# Substitution by substitution: an antibody Fv against NEDD8

The target is the ubiquitin-like protein NEDD8: MLIKVKTLTGKEVELDIEASDKVERIKEKVEAKEGIPPPQQRLIYAGKQMSDEKTAADYKITGGAVLHLVLALRGGLIA

The starting Fv, with its heavy chain (HC) and light chain (LC) each numbered sequentially: VH: QVQLTESGPGLVAPSQSLSITCTVSGFSSDNLVVHWVRQPPGKGLEWLVVIFEADLTAYNSALKSRLSISKDNSKSQVFLKMNSLQTDDTAMYYCARWQGKRYWGQGTTLTVSS VL: DIELTQSPATLSVTPGDSVSLSCRASQSVSKYLHWYQQKSHESPRLLIKYATQLLSGIPSRFSGSGSGTDFTLSINSVETEDFGMYFCQQSQNYPFTFGGGTKLEIK

Computed backbone of the complex, before any changes:
Amino acid sequence: MLIKVKTLTGKEVELDIEASDKVERIKEKVEAKEGIPPPQQRLIYAGKQMSDEKTAADYKITGGAVLHLVLALRGGLIA
Amino acid sequence: QVQLTESGPGLVAPSQSLSITCTVSGFSSDNLVVHWVRQPPGKGLEWLVVIFEADLTAYNSALKSRLSISKDNSKSQVFLKMNSLQTDDTAMYYCARWQGKRYWGQGTTLTVSS
Amino acid sequence: DIELTQSPATLSVTPGDSVSLSCRASQSVSKYLHWYQQKSHESPRLLIKYATQLLSGIPSRFSGSGSGTDFTLSINSVETEDFGMYFCQQSQNYPFTFGGGTKLEIK
Repeated sequence: MLIKVKTLTGKEVELDIEASDKVERIKEKVEAKEGIPPPQQRLIYAGKQMSDEKTAADYKITGGAVLHLVLALRGGLIA
Repeated sequence: QVQLTESGPGLVAPSQSLSITCTVSGFSSDNLVVHWVRQPPGKGLEWLVVIFEADLTAYNSALKSRLSISKDNSKSQVFLKMNSLQTDDTAMYYCARWQGKRYWGQGTTLTVSS
Repeated sequence: DIELTQSPATLSVTPGDSVSLSCRASQSVSKYLHWYQQKSHESPRLLIKYATQLLSGIPSRFSGSGSGTDFTLSINSVETEDFGMYFCQQSQNYPFTFGGGTKLEIK
């Protein structure tokens, strides 16, 4: 199914995902397109931060869903 | 095809500043997420800094006070500046783009010597 | 900072031998540990990402294992083109860090 991930600048990135994909796998697909390592990604859907261990199906994500990406720089190094 | 090319001064005196340019081709200029890594002669690799979209950055904490990074999206260029150079800053400097594949430039050598 | 300790520092082997290279992290990096090969006068080449995922174009004699703090790169039946430096790198936390490397050399 096709979904969109909206970045901080409003850019939308289209991903092809499976309902069985874990959130960590979705973050890997974001890295393949945007170059942001998964540990530095925070994905938000329906106002909630998504957990890496859960699946797209667990969040009831269907085609055309829009996820929001926020950067969470692990290690506390932000300029 | 994505390519990265570093260009820099080669030789710099101690206490002066370094400015190195990374030029990225074969990729969209609105997604210049670039890392800088250095390698002293005969030694290992040291990660320096990354710049993300919206100019968010993360620095190596040991070097943060001497480093700055910027970009010019219209030219597909990323700029690394390092102040107060010492002889132990002598290294090969690489720019890299890390996504599904990991693209590295060929590197540019900096020698800090009087 | 997460320190990566690679061992041994040097492996001297004959082509056809099988070897294992170790990388230990000072704290958990989950699966976000990557392996590079670097030959003299070349940029690093990514072999394995996320501890176990072999990159396209890398020979199947290379494999990775581990998670958390203990990681292994294995080369089954070393070929002459495999001699060089091997580095591990973590992307769990900033600053990103590399191990000190293992030199694989001909005996």

None of these antibodies has been made or assayed, so every structure and binding effect here is a prediction.

## Round 1: LC N93E

With LC N93E in place, predicted binding stays level. In CDR-L3, the original asparagine only grazes R74 and G75 in NEDD8's tail, and the glutamate grazes the target's Q40 instead. The new negative charge forms no salt bridge with R74, and the starting design remains the current lead.

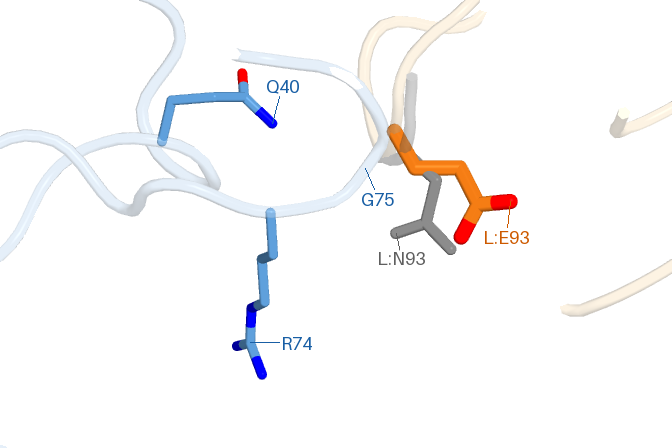
LC N93E beside target Q40, R74 and G75, with the old side chain in gray, the new one in orange and target residues in blue. These views use one predicted model apiece and draw its polar contacts as dashes; the text counts only contacts that most of the models share.

## Round 2: LC N93Q

My guess from the modelling is that LC N93Q leaves binding unchanged. Like glutamate, glutamine trades a light touch on the tail for one on target Q40. Elsewhere, HC L56 and Y59 pick up packing against target L77 and I78, while LC Q92 loses it against P39. Charged or neutral, the side chain at LC 93 seems too peripheral to matter much, and N93 stays.

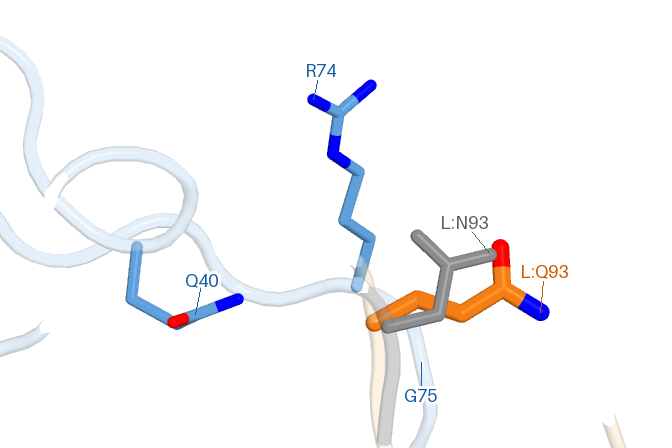
LC N93Q with target Q40, R74 and G75.

## Round 3: HC T57K

Predicted binding after HC T57K is, tentatively, unchanged. This CDR-H2 threonine brushes target L77 and I78. The longer lysine also reaches L73 and A79, but just as faintly. These nonpolar side chains offer its charge no partner, which may be why the extra reach earns nothing. The substitution is dropped.

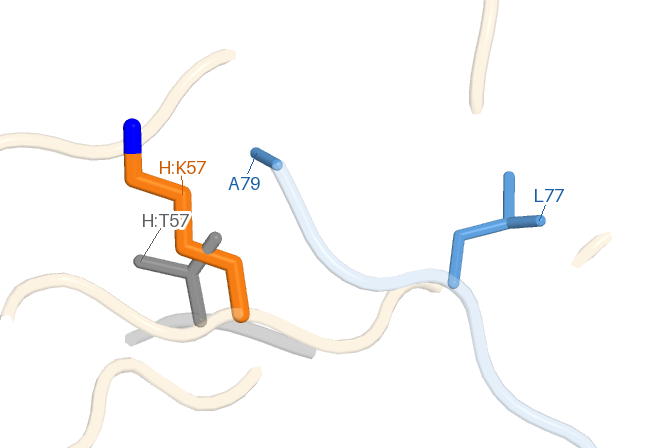
HC T57K with target L77 and A79.

## Round 4: HC N31G

Following HC N31G, the antibody is expected to bind about as tightly as the current lead. The CDR-H1 asparagine hydrogen bonds to target E34, whereas glycine has no side chain and makes no lasting contact. Meanwhile, LC K31 gains packing against target E24. The hydrogen bond looks dispensable, perhaps because water can replace it, but with no advantage to glycine, N31 stays.

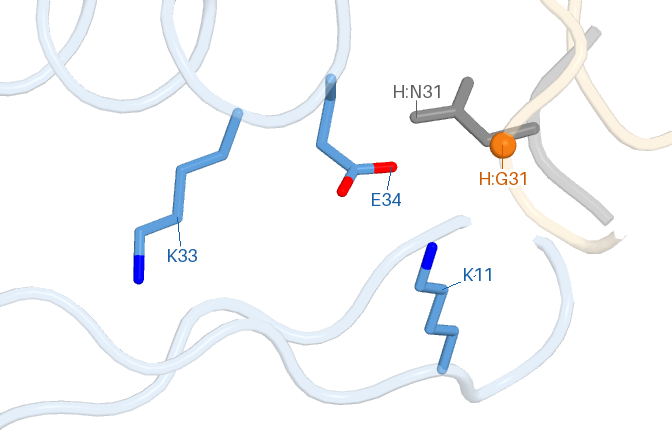
HC N31G with target K11, K33 and E34.

## Round 5: HC T57V

Relative to the current lead, HC T57V probably binds the same in the model. Valine replaces threonine's hydroxyl with a methyl group, yet only skims target L77, I78 and A79. HC A58 and LC Y94 stop packing against L77, and LC Q92 against P39. As with lysine, the side chain seems too loosely engaged for its chemistry to count. T57 is retained.

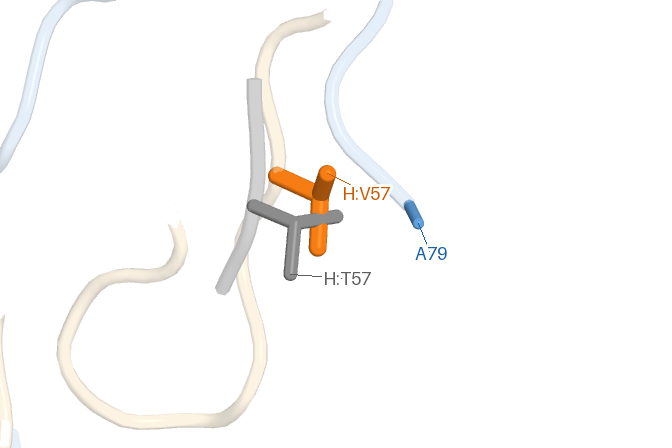
HC T57V with target A79.

## Round 6: HC Y59F

With HC Y59F in place, computed binding holds steady. Neither the CDR-H2 tyrosine nor the phenylalanine keeps up a contact with NEDD8, so the deleted hydroxyl has no apparent job at the interface. The current lead stands.

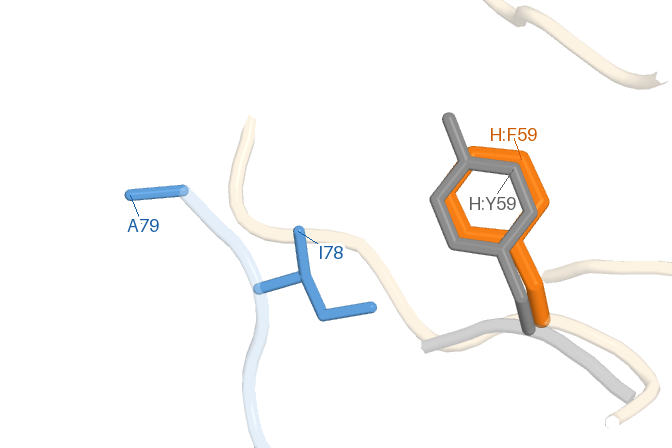
HC Y59F with target I78 and A79.

## Round 7: HC G100S

My reading of the prediction is that HC G100S makes no real difference to binding. In CDR-H3, glycine lightly touches E31 and A32 on the target's helix. Serine packs against A32, but LC Y94 loses its packing against target L77. There appears to be room for a small side chain here, though no net reward, so G100 stays.

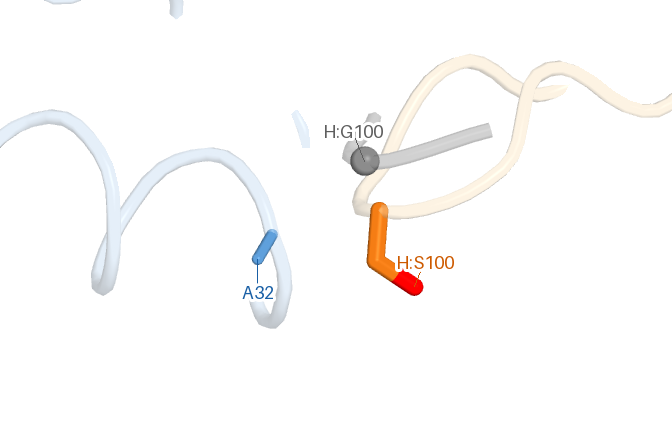
HC G100S with target A32.

## Round 8: HC Y59S

Modelled binding after HC Y59S looks unchanged. Serine, like tyrosine and phenylalanine, has no persistent contact with the target, although nearby HC L56 comes away from target L71. Since even the ring can go, this position probably contributes little to binding. Y59 is left in place.

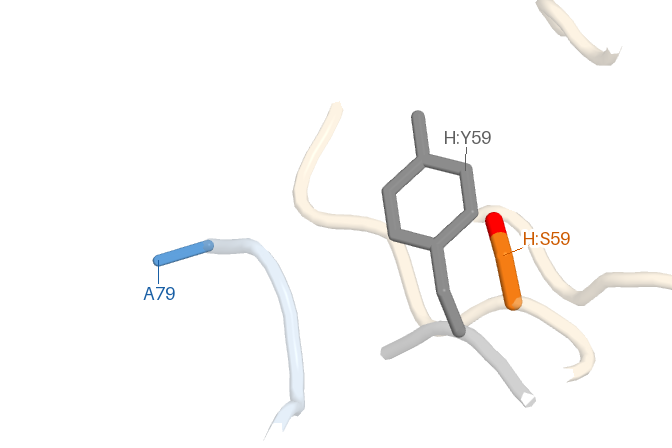
HC Y59S with target A79.

## Round 9: HC V33L

Following HC V33L, the antibody is predicted to bind more tightly. The CDR-H1 valine only just reaches target E34 and G35, at the end of the helix. Leucine, one carbon larger, packs against G35. Glycine leaves its stretch of backbone exposed, and a longer nonpolar side chain plausibly fills the space above it.

LC K31 also gains packing against target E24, while the salt bridge from HC D30 to target K11 disappears. The variant comes out ahead despite that loss and becomes the current lead.

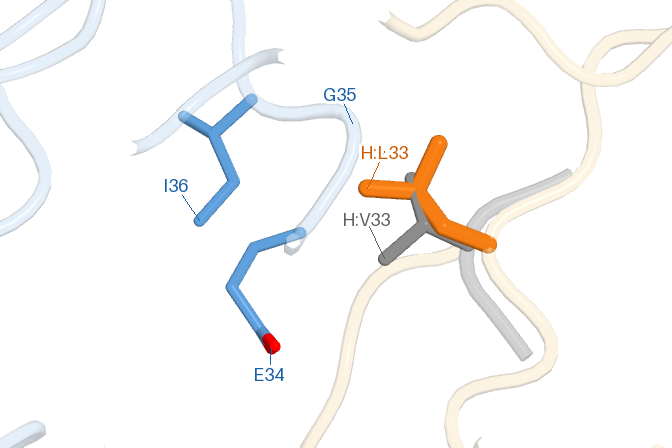
HC V33L with target E34, G35 and I36.

## Round 10: LC S91D

Relative to the current lead, LC S91D is predicted to bind far worse. The CDR-L3 serine makes a backbone hydrogen bond to target Q40. With aspartate, the model cannot settle on a reliable arrangement of the complex, so there are no new contacts to interpret.

One possible explanation is that a carboxylate is costly to bury here, especially against a face of NEDD8 that carries acidic residues such as E31. The substitution is discarded.

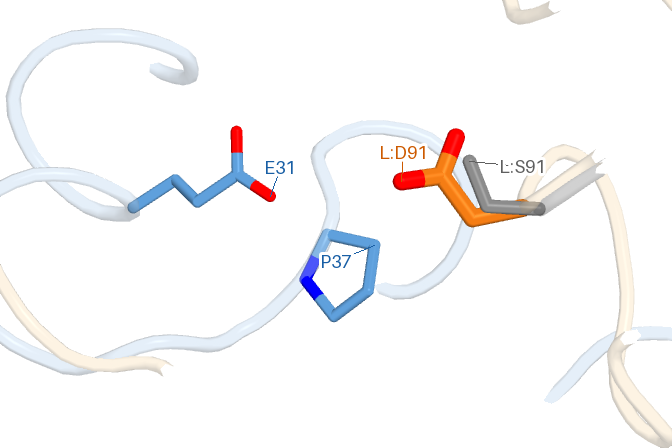
LC S91D, overlaid on the current lead's pose, with target E31 and P37.

## Round 11: LC Y50H

With LC Y50H in place, predicted binding stays about the same. The CDR-L2 tyrosine packs against target E28 and hydrogen bonds to E31. The shorter histidine keeps the packing but loses that bond, and elsewhere HC D30 regains its salt bridge to target K11. Either the changes offset each other or a ring against E28 is most of what this position needs. Y50 stays.

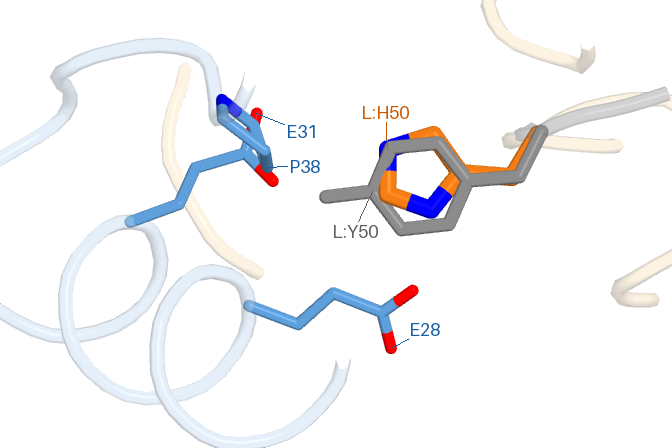
LC Y50H with target E28, E31 and P38.

## Round 12: HC R97Y

My guess, going by the model, is that HC R97Y weakens binding. At the base of CDR-H3, arginine only brushes target K33 and E34. Tyrosine has no stable contact at all, though HC K64 gains packing against target I78.

Such faint contacts do not explain the drop. Arginine may support the loop's shape or provide useful positive charge near E34. The current lead keeps R97.

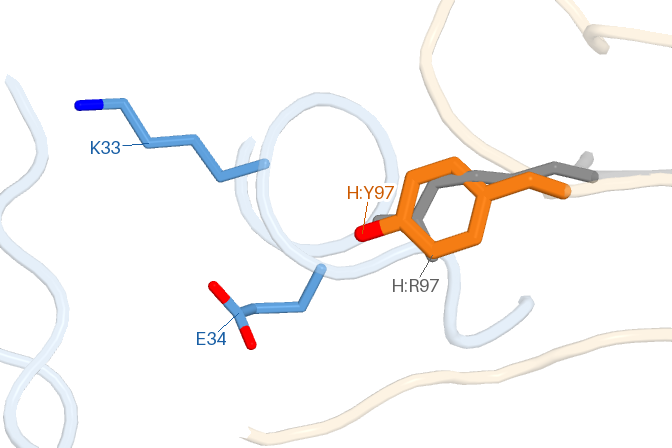
HC R97Y with target K33 and E34.

## Round 13: HC F52Y

Predicted binding after HC F52Y is, tentatively, improved. In the current lead, this CDR-H2 phenylalanine packs against target L73. Tyrosine instead lies against I36, P37, L71 and L77, a broad hydrophobic patch that suits an aromatic ring.

No hydrogen bond to the target appears for the added hydroxyl, so the benefit may come from how the ring is seated. Phenylalanine reaches much of the same patch in the starting design, which makes that explanation uncertain. Y52 joins L33 in the current lead.

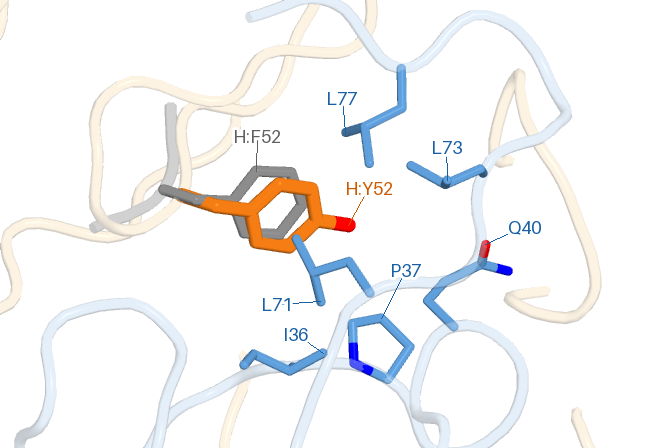
HC F52Y with target I36, P37, Q40, L71, L73 and L77.

## Round 14: HC L56F

Following HC L56F, the antibody is expected to bind less tightly. The CDR-H2 leucine packs against target L71 and A79, and phenylalanine keeps both while adding I78. Its neighbors shift, however. HC Y52 leaves target L77, HC N31 loses its hydrogen bond to E34, and HC E53 exchanges a hydrogen bond to T7 for a salt bridge to K11.

The bulky, rigid ring may gain its own contact at the expense of the surrounding fit. L56 stays.

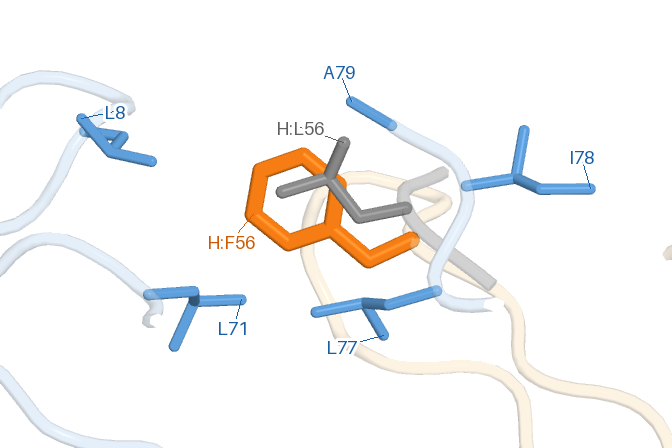
HC L56F with target L8, L71, L77, I78 and A79.

## Round 15: HC W98R

Relative to the current lead, HC W98R probably binds better in the model. For all its size, the CDR-H3 tryptophan hardly engages target E31 and G35. Arginine forms a salt bridge with E31 and packs against G35, so both its charged tip and its flexible stem suit the site.

Other contacts form around the helix: HC Q99 packs against target E34, HC G100 makes a backbone-to-backbone hydrogen bond with A32, and LC Q53 hydrogen bonds to E28. In exchange, HC L33 leaves G35, and HC E53 loses its hydrogen bonds to target T7 and the L8 backbone. The closer grip on the helix seems to outweigh these losses, and R98 is carried forward.

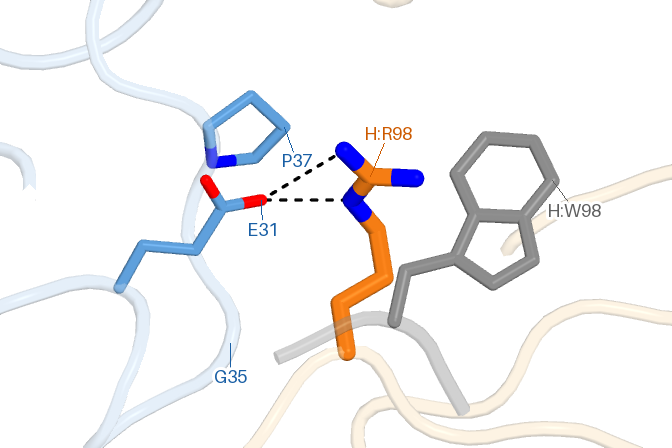
HC W98R with target E31, G35 and P37.

## The final design

The best design overall combines HC V33L, F52Y and W98R. It has a confidently modelled interface and is predicted to bind far better than the starting Fv.

Its sequence: VH: QVQLTESGPGLVAPSQSLSITCTVSGFSSDNLLVHWVRQPPGKGLEWLVVIYEADLTAYNSALKSRLSISKDNSKSQVFLKMNSLQTDDTAMYYCARRQGKRYWGQGTTLTVSS VL: DIELTQSPATLSVTPGDSVSLSCRASQSVSKYLHWYQQKSHESPRLLIKYATQLLSGIPSRFSGSGSGTDFTLSINSVETEDFGMYFCQQSQNYPFTFGGGTKLEIK

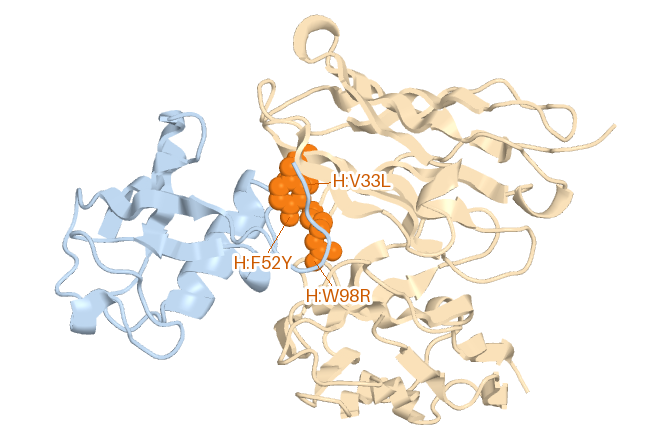
The whole final complex, with NEDD8 in pale blue, the Fv in pale orange and the side chains that differ from the start as orange spheres.

## What NEDD8 wants from a binder

The predictions favor positive charge facing the target's acidic helix. In the final model, HC R98 and R102 form salt bridges with E31, and LC K31 with E24 and E28. LC Y50 and Q53 add hydrogen bonds to these glutamates, while HC Q99 and G100 hold the helix's backbone at K33 and A32.

Beside the helix, they favor well-fitted nonpolar and aromatic side chains. HC L33 ends up against target I36, HC Y52 against L71 and L77, and HC L56 against the tail's L73, L77, I78 and A79. The LC aromatics Y32, Y94 and F96 cover the target's stretch from P37 to Q40.

The side chains at LC 93, HC 57 and HC 59 tolerate the replacements tried without a predicted gain. The predictions argue against phenylalanine at HC 56, tyrosine in place of HC R97 and, most strongly, aspartate at LC 91, where the small, neutral serine is preferred.